# Fitting a minibinder to a bacterial cytochrome c domain

Let's begin with the surface the binder covered. On our target, a bacterial cytochrome c domain-containing protein, that surface was built from helices and neighboring loops, with histidines, nonpolar side chains and positively charged residues lying among one another.

Here is the target: MLRQIFKHISKLFSLLVLTSLLACTNQSEPALQQSVTAPNKPVNYQRWYTTQQVEQGQALYTQYCQACHLANAKGTQSWKKRLEDGSFPPPPLNGTAHAWHHSLEVLMRVIHQGGIPMGGRMPAFGETLSDDEKRAVIAYFQSFWPDEIYQKWAQMNAR

And here is the starting minibinder, 65 residues long: SPKEWIYELFYEFMENHPEEFKEYVKEKVEDENPDEELTDEEMDEYIDGLSEEEKFEYFLSLLQI

Predicted starting complex, target first:
Amino acid sequence: MLRQIFKHISKLFSLLVLTSLLACTNQSEPALQQSVTAPNKPVNYQRWYTTQQVEQGQALYTQYCQACHLANAKGTQSWKKRLEDGSFPPPPLNGTAHAWHHSLEVLMRVIHQGGIPMGGRMPAFGETLSDDEKRAVIAYFQSFWPDEIYQKWAQMNAR
Amino acid sequence: SPKEWIYELFYEFMENHPEEFKEYVKEKVEDENPDEELTDEEMDEYIDGLSEEEKFEYFLSLLQI
Repeated sequence: MLRQIFKHISKLFSLLVLTSLLACTNQSEPALQQSVTAPNKPVNYQRWYTTQQVEQGQALYTQYCQACHLANAKGTQSWKKRLEDGSFPPPPLNGTAHAWHHSLEVLMRVIHQGGIPMGGRMPAFGETLSDDEKRAVIAYFQSFWPDEIYQKWAQMNAR
Repeated sequence: SPKEWIYELFYEFMENHPEEFKEYVKEKVEDENPDEELTDEEMDEYIDGLSEEEKFEYFLSLLQI
């Protein structure tokens, strides 16, 4: 269906080749800086967590997560590449990788169950951290998320 | 069982967050084909053509645990 439509469009464009000419807009656009003013306009979703949860989460992150996910939740530098055993190294949790694609419920379940059963290397923390402590860890690493990333996450999470 | 939990998570994600899945798959496809920018309709057709196993592999790579 779509391929047939493209064929017809291609035939129509053949007739116009003769007139094309000279309007190469060749601008070396000055590398303009448009200093993009940037903050996105104020967003509809406030951060769900409190400052107290972030502080508690920092302590828990330091104790249980930082050895693998590193300081400031920056993760392993080569996090996109599987290790030789087929597992992923610990990814960033600071909003630059895929953590923001997952709802709060999913993030909680990942911390609870870990990835060992699927051949990953993340241990289960369900016997170690309470639900409130898991939320606090999530609050801490979400505190690094730029507002644009947090807003995309919050919109998806609310659905 | 722990493997069953991951499949439950996959099915919940696909049902509740299909646009997030589409955005992720689009990113991976465009990384492999940098000169193409796929429309939403082309992405929908591509995803509809994937087997369940192929979708699950995308989900595992998105989850990274």

Every structure you'll meet was modeled, and every verdict on binding was predicted from the modeled interface rather than measured. Each variant was compared with its parent, the best design up to that point, and all changes were made in the binder.

## Arginines in place of Tyr24 and Glu27

With arginines in place of Tyr24 and Glu27, both in helix 2, predicted affinity decreased. Tyr24 had rested against the target's His98, which Glu27 only grazed. The variant could not be placed reliably, so we can only suspect the lost ring or the added positive charge. The parent stayed.

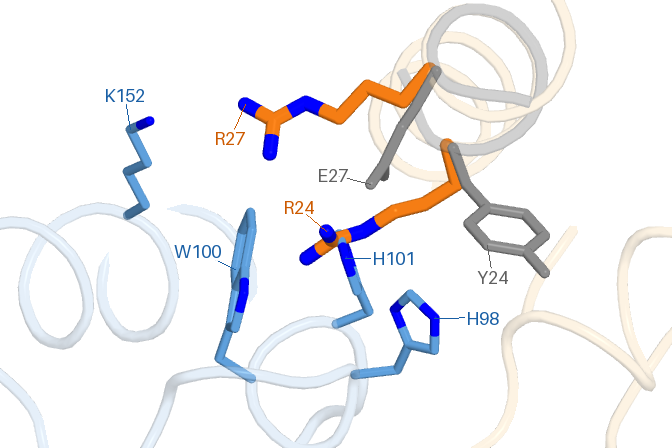
Arginines in place of Tyr24 and Glu27, overlaid on the parent's pose near target His98, Trp100, His101 and Lys152, with old side chains gray, new ones orange and target residues blue. The close-ups each come from a single predicted structure, whose polar contacts are dashed; the text goes by what most predictions agree on, which may be fewer bonds.

## Aspartate in place of Pro2, histidine in place of Glu23

Aspartate in place of Pro2 and histidine in place of Glu23 increased predicted affinity. In helix 1, Asp2 kept little of proline's contact with target Pro117. In helix 2, His23 met target Trp100, where glutamate had found no lasting partner. The binder's Trp5 also gained contact with target Met118, and its Ile65 with target Met122. Either change could have been responsible, and both went forward.

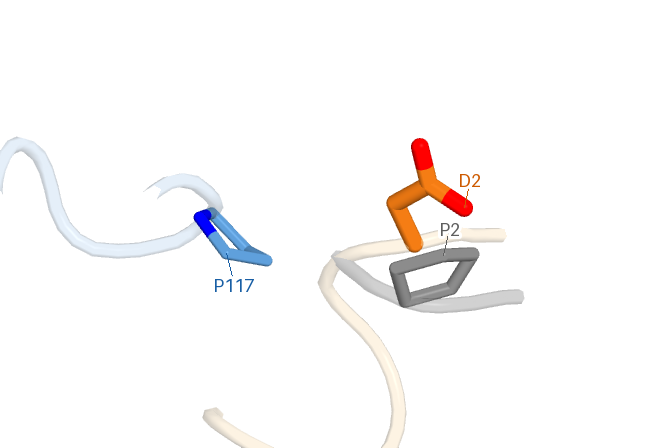
Aspartate in place of Pro2, beside target Pro117.

## Tyrosine in place of Leu9, leucine in place of Ile65

Tyrosine in place of Leu9, with leucine in place of Ile65, made predicted affinity much higher. Leu9, in helix 1, had touched target Val106 and Arg109. Tyrosine kept Val106 and both packed against and hydrogen-bonded to target His102, a double role suited to a ring bearing a hydroxyl.

At the binder's C-terminus, Ile65 had sat among target Ala99, Leu107, Val110 and Met122. Leucine, which branches farther from the backbone, kept those neighbors and also reached target Leu93, suggesting a better fit to this nonpolar pocket. The changes came together, so we can't divide the credit. Both were kept.

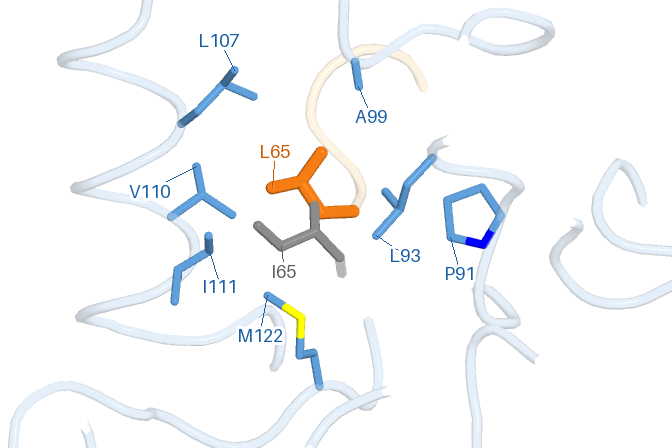
Leucine in place of Ile65, among target Leu93, Ala99, Leu107, Val110 and Met122.

## Glutamate, serine, threonine and arginine at 31, 32, 36 and 60

Glutamate in place of Asp31, serine in place of Glu32, threonine in place of Glu36 and arginine in place of Leu60 left predicted affinity about level. Position 31 traded a salt bridge to target Lys80 for packing against Lys80 and Lys81, while 32 and 36 stayed unengaged. In helix 4, Arg60 preserved leucine's contact with target Met118 and hydrogen-bonded to the backbone of target Pro117. The binder shifted, and its Glu57 lost a salt bridge to target Arg82. Gains and losses may have canceled, and the parent remained.

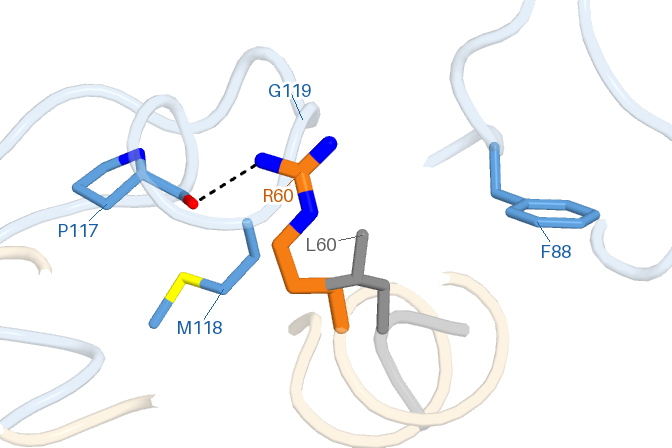
Arginine in place of Leu60, near target Phe88, Pro117 and Met118.

## Serine in place of Tyr24, isoleucine in place of Gln64

The variant with serine in place of Tyr24 and isoleucine in place of Gln64 underperformed in silico. The small serine lost tyrosine's contact with target His98. In the binder's tail, Ile64 still lay against target Phe88 and Met118, but glutamine's hydrogen bond to the Met118 backbone was gone. Either loss might have mattered, and neither change was kept.

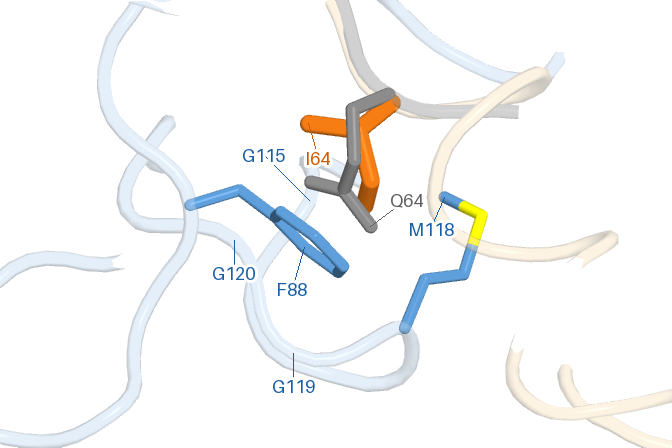
Isoleucine in place of Gln64, near target Phe88, Met118 and Gly120.

## Leucine in place of Glu36, methionine in place of Leu38

For leucine in place of Glu36 and methionine in place of Leu38, the predicted effect was roughly neutral. Neither loop position held a stable contact with the target before or after, which probably explains it. The parent carried on.

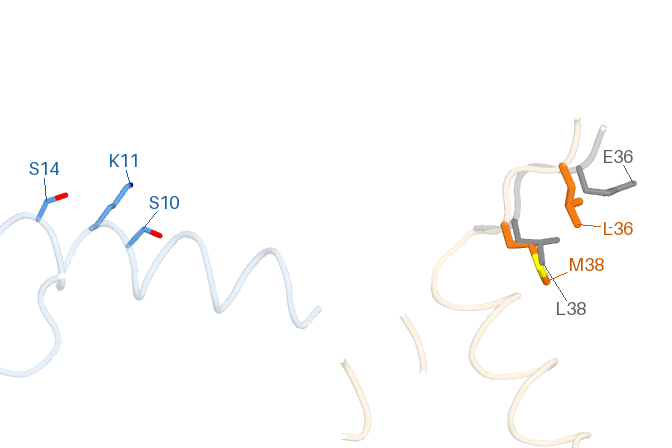
Leucine in place of Glu36 and methionine in place of Leu38, with target Ser10, Lys11 and Ser14.

## Glycine in place of Ser61, asparagine in place of Gln64

Glycine in place of Ser61 and asparagine in place of Gln64 made the design more likely to bind, by the model. Position 61, in helix 4, lost most of its contact with target Phe88. Asn64 stayed against target Met118 but gave up Phe88 and the hydrogen bond to the Met118 backbone. These thinner contacts don't explain the gain. This variant became the parent.

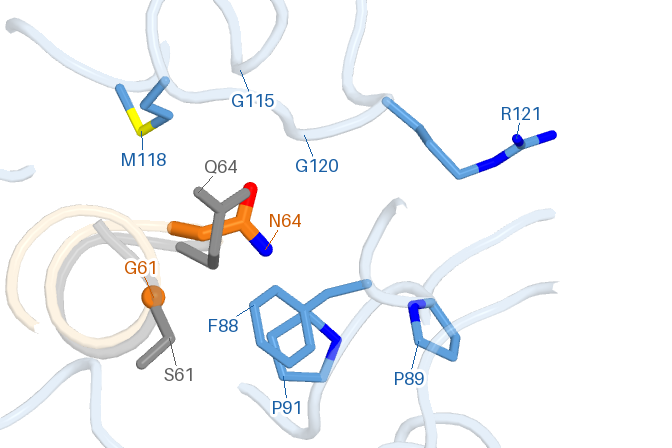
Glycine in place of Ser61 and asparagine in place of Gln64, near target Phe88 and Met118.

## Leucine in place of Phe13, tyrosine in place of Lys28

Leucine in place of Phe13 and tyrosine in place of Lys28 had a negative predicted effect. Phe13 had brushed target His101 and His102, and Lys28 had brushed target Lys80; neither replacement held a contact. The binder also moved, and its Asp2 lost a salt bridge to target Arg109. Perhaps those light contacts had helped set the pose. The variant was dropped.

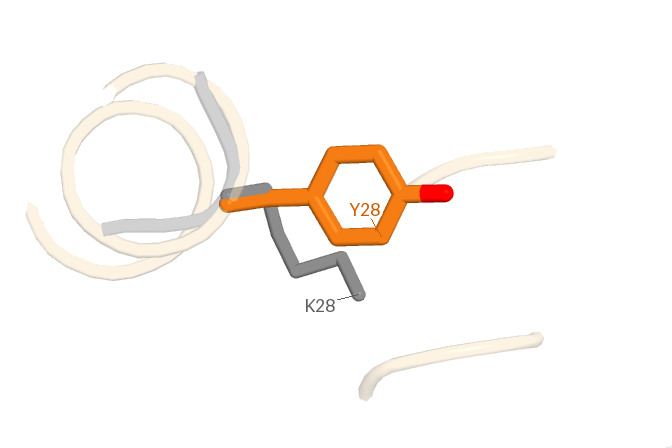
Tyrosine in place of Lys28, with the parent overlaid on the new pose and no target residue near enough to draw.

## Valine in place of Tyr24, threonine in place of Leu60

With valine in place of Tyr24 and threonine in place of Leu60, predicted affinity was essentially unchanged. Val24 retained target His98 and added His101, while Thr60 retained target Met118. Smaller side chains apparently sufficed here, but the parent was kept.

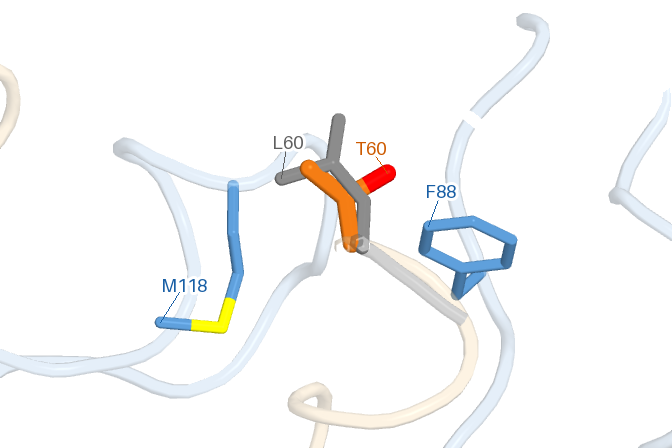
Threonine in place of Leu60, near target Phe88 and Met118, with the parent overlaid on the new pose.

## Arginines in place of Leu60 and Leu63

Arginines in place of Leu60 and Leu63 sharply decreased predicted affinity. Both helix 4 leucines had leaned on target Met118, and Leu63 on target Val110 too. No dependable pose emerged. Recall that Arg60 had been tolerated in an earlier variant, so suspicion falls on the charge at 63, facing nonpolar surface. The parent stood.

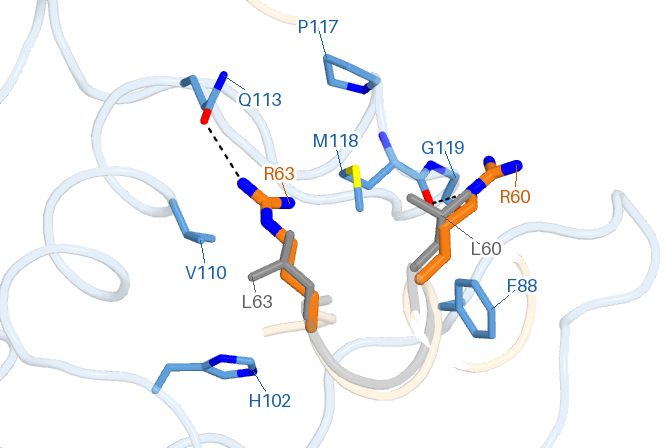
Arginines in place of Leu60 and Leu63, near target Phe88, Val110 and Met118.

## Phenylalanine in place of Leu62, tryptophan in place of Leu65

Phenylalanine in place of Leu62 and tryptophan in place of Leu65 left the design far less likely to bind, by the model. Phe62 kept the backbone hydrogen bond to target His102, but its packing moved from target His98 and His101 to His101 and His102. Trp65 reached target His98, His102 and Phe141 while losing Met122, and the binder shifted. The rings may have been too bulky for the parent's fit, and both were discarded.

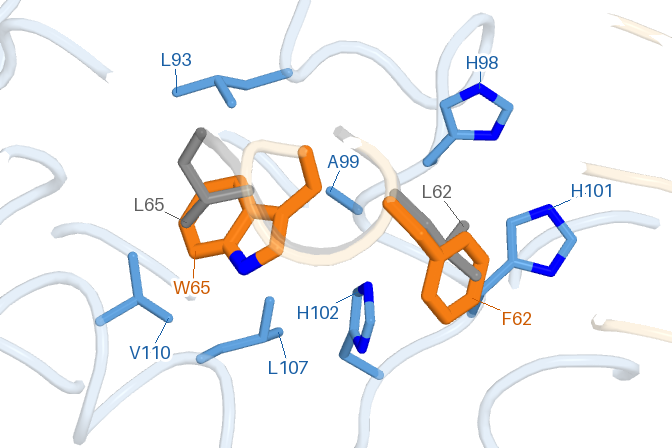
Phenylalanine in place of Leu62 and tryptophan in place of Leu65, among target Leu93, His98, His101, His102 and Leu107.

## Arginine in place of Ile6, aspartate in place of Lys28

For arginine in place of Ile6 and aspartate in place of Lys28, the predicted effect was strongly negative. Ile6, in helix 1, had covered target Pro117 and Met118, whereas Lys28 hardly reached target Lys80. The variant's position was uncertain, but putting a charge against that nonpolar loop is a plausible cause. Neither change went forward.

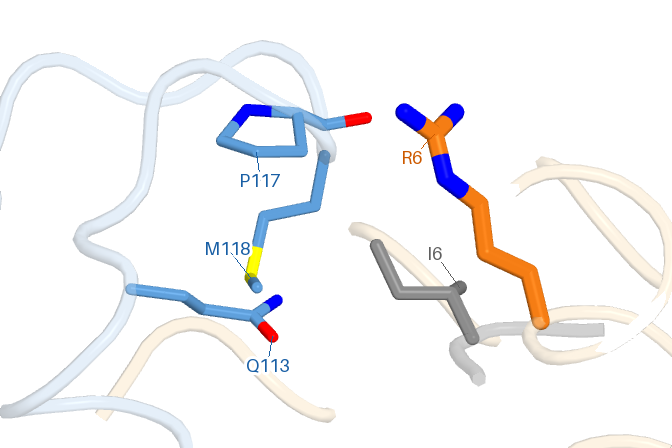
Arginine in place of Ile6, overlaid on the parent's pose near target Gln113, Pro117 and Met118.

## Glutamine in place of Trp5, asparagine in place of Glu27

With glutamine in place of Trp5 and asparagine in place of Glu27, predicted affinity was much lower. Trp5 had spread from helix 1 across target Val106, Arg109, Val110 and Gln113, while Glu27 merely skimmed target His98. There was no trustworthy pose to inspect, though losing the broad indole ring seems the likelier cause. The parent stayed.

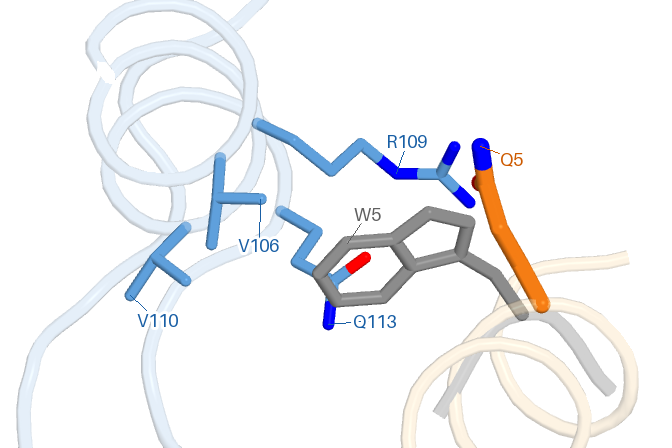
Glutamine in place of Trp5, overlaid on the parent's pose near target Val106, Arg109, Val110 and Gln113.

## Glutamines in place of Trp5 and Leu63

The variant with glutamines in place of Trp5 and Leu63 underperformed badly in silico. Gln5 held none of tryptophan's contacts, and Gln63 kept target Met118 but lost Val110. The binder shifted, and its Asp2 let go of target Arg109, Gln113 and Pro117. Polar amides seemed poor cover for the surface around target Val110, and the variant was set aside.

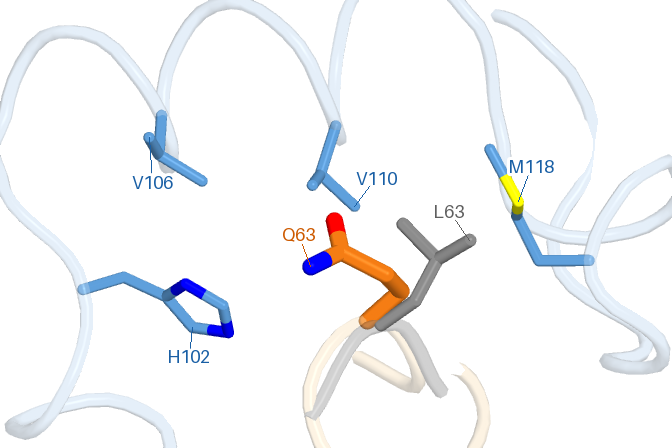
Glutamine in place of Leu63, near target Val110 and Met118, with the parent overlaid on the new pose.

## Valines at 2 and 6, asparagine at 31, methionine at 63

Valines in place of Asp2 and Ile6, asparagine in place of Asp31 and methionine in place of Leu63 lowered predicted affinity. Removing the aspartates cost salt bridges to target Arg109 and Lys80. Positions 6 and 63 both kept target Met118 but lost Pro117 and Val110, respectively. Several losses may have added up, and the parent was retained.

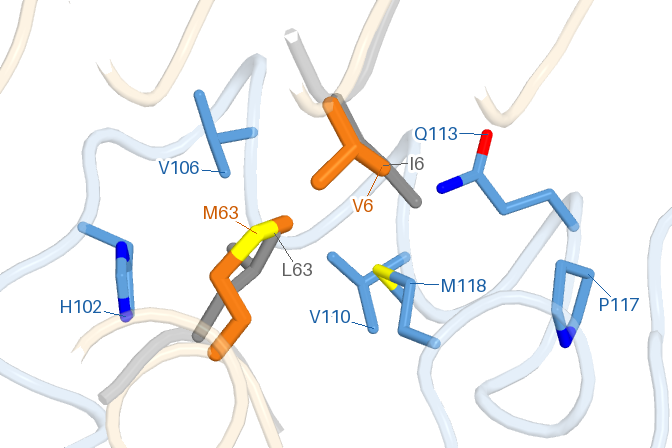
Methionine in place of Leu63 and valine in place of Ile6, near target Val110, Pro117 and Met118.

## Methionine in place of Tyr24, glutamine in place of Asn64

Methionine in place of Tyr24 and glutamine in place of Asn64 made binding less likely, by the model. Met24 still touched target His98, and Gln64 regained target Phe88 and the hydrogen bond to the Met118 backbone. But the pose moved, parting binder Asp2 from target Arg109 and binder Trp5 from target Val106. That may have outweighed the restored bond. The parent remained.

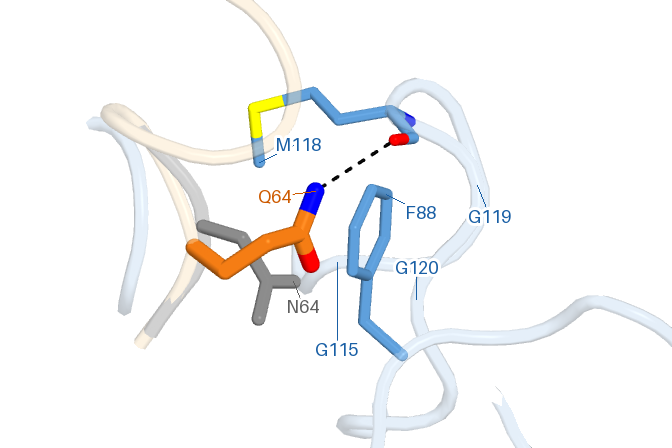
Glutamine in place of Asn64, near target Phe88 and Met118, with the parent overlaid on the new pose.

## Tyrosines at 17 and 31, serine at 20, aspartate at 42

Tyrosines in place of His17 and Asp31, serine in place of Glu20 and aspartate in place of Glu42 had a positive predicted effect. Where His17 had just reached target Met156 from a binder loop, the larger tyrosine lay against Met156 and Arg159. In helix 2, Ser20 turned a faint contact with target His101 into packing and a hydrogen bond, while Tyr31 stayed against target Lys80 without the salt bridge. Asp42, in helix 3, newly grazed target Phe6 and Ile9. No change was tested alone, and all four were kept.

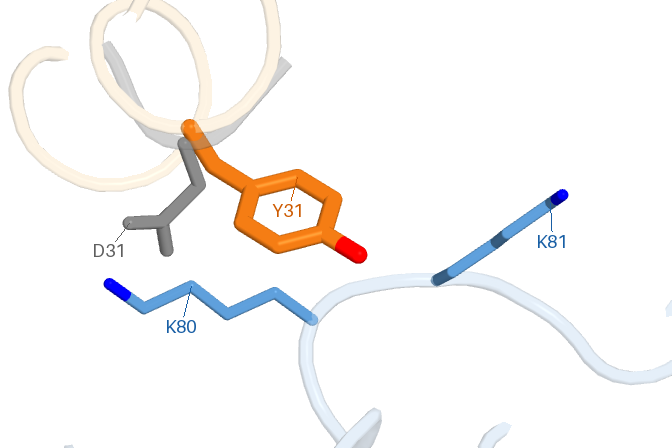
Tyrosine in place of Asp31, near target Lys80 and Lys81, with the parent overlaid on the new pose.

## What this target wanted from a binder

That last variant was the best overall, and it far outperformed the starting design in silico. It carried Asp2, Tyr9, Tyr17, Ser20, His23, Tyr31, Asp42, Gly61, Asn64 and Leu65.

Here is its sequence: SDKEWIYEYFYEFMENYPESFKHYVKEKVEYENPDEELTDEDMDEYIDGLSEEEKFEYFLGLLNL

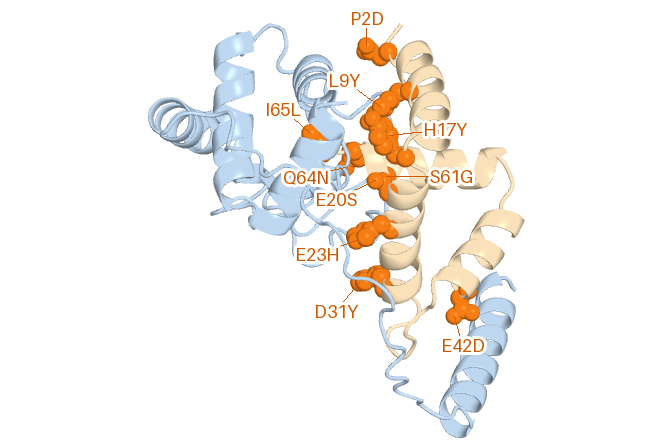
The whole final complex, with the target pale blue, the binder pale orange and side chains that differ from the start as orange spheres.

So what should you take away? Changes always came in groups, so these lessons are inferences. The predictions favored a nonpolar core built from helix 1 and the binder's C-terminal end. That meant a broad aromatic at 5 over target Val106 and Arg109, isoleucine at 6 against target Pro117 and Met118, and leucines at 62, 63 and 65, the last in the pocket lined by target Leu93, Leu107 and Met122.

Around that core, the favored designs offered hydrogen bonds to the target's histidines, from Tyr9, Ser20 and the backbone at 61, 62 and 64. They also set an acid at 2 near target Arg109 and a tyrosine at 17 against target Met156. Position 60 and the loop positions 36 and 38 appeared tolerant.

The predictions went most strongly against variants with arginine at 6 or 63, glutamine in place of Trp5, or large rings at 62 and 65 together. They favored keeping charge off the nonpolar patch and filling the pocket without crowding it.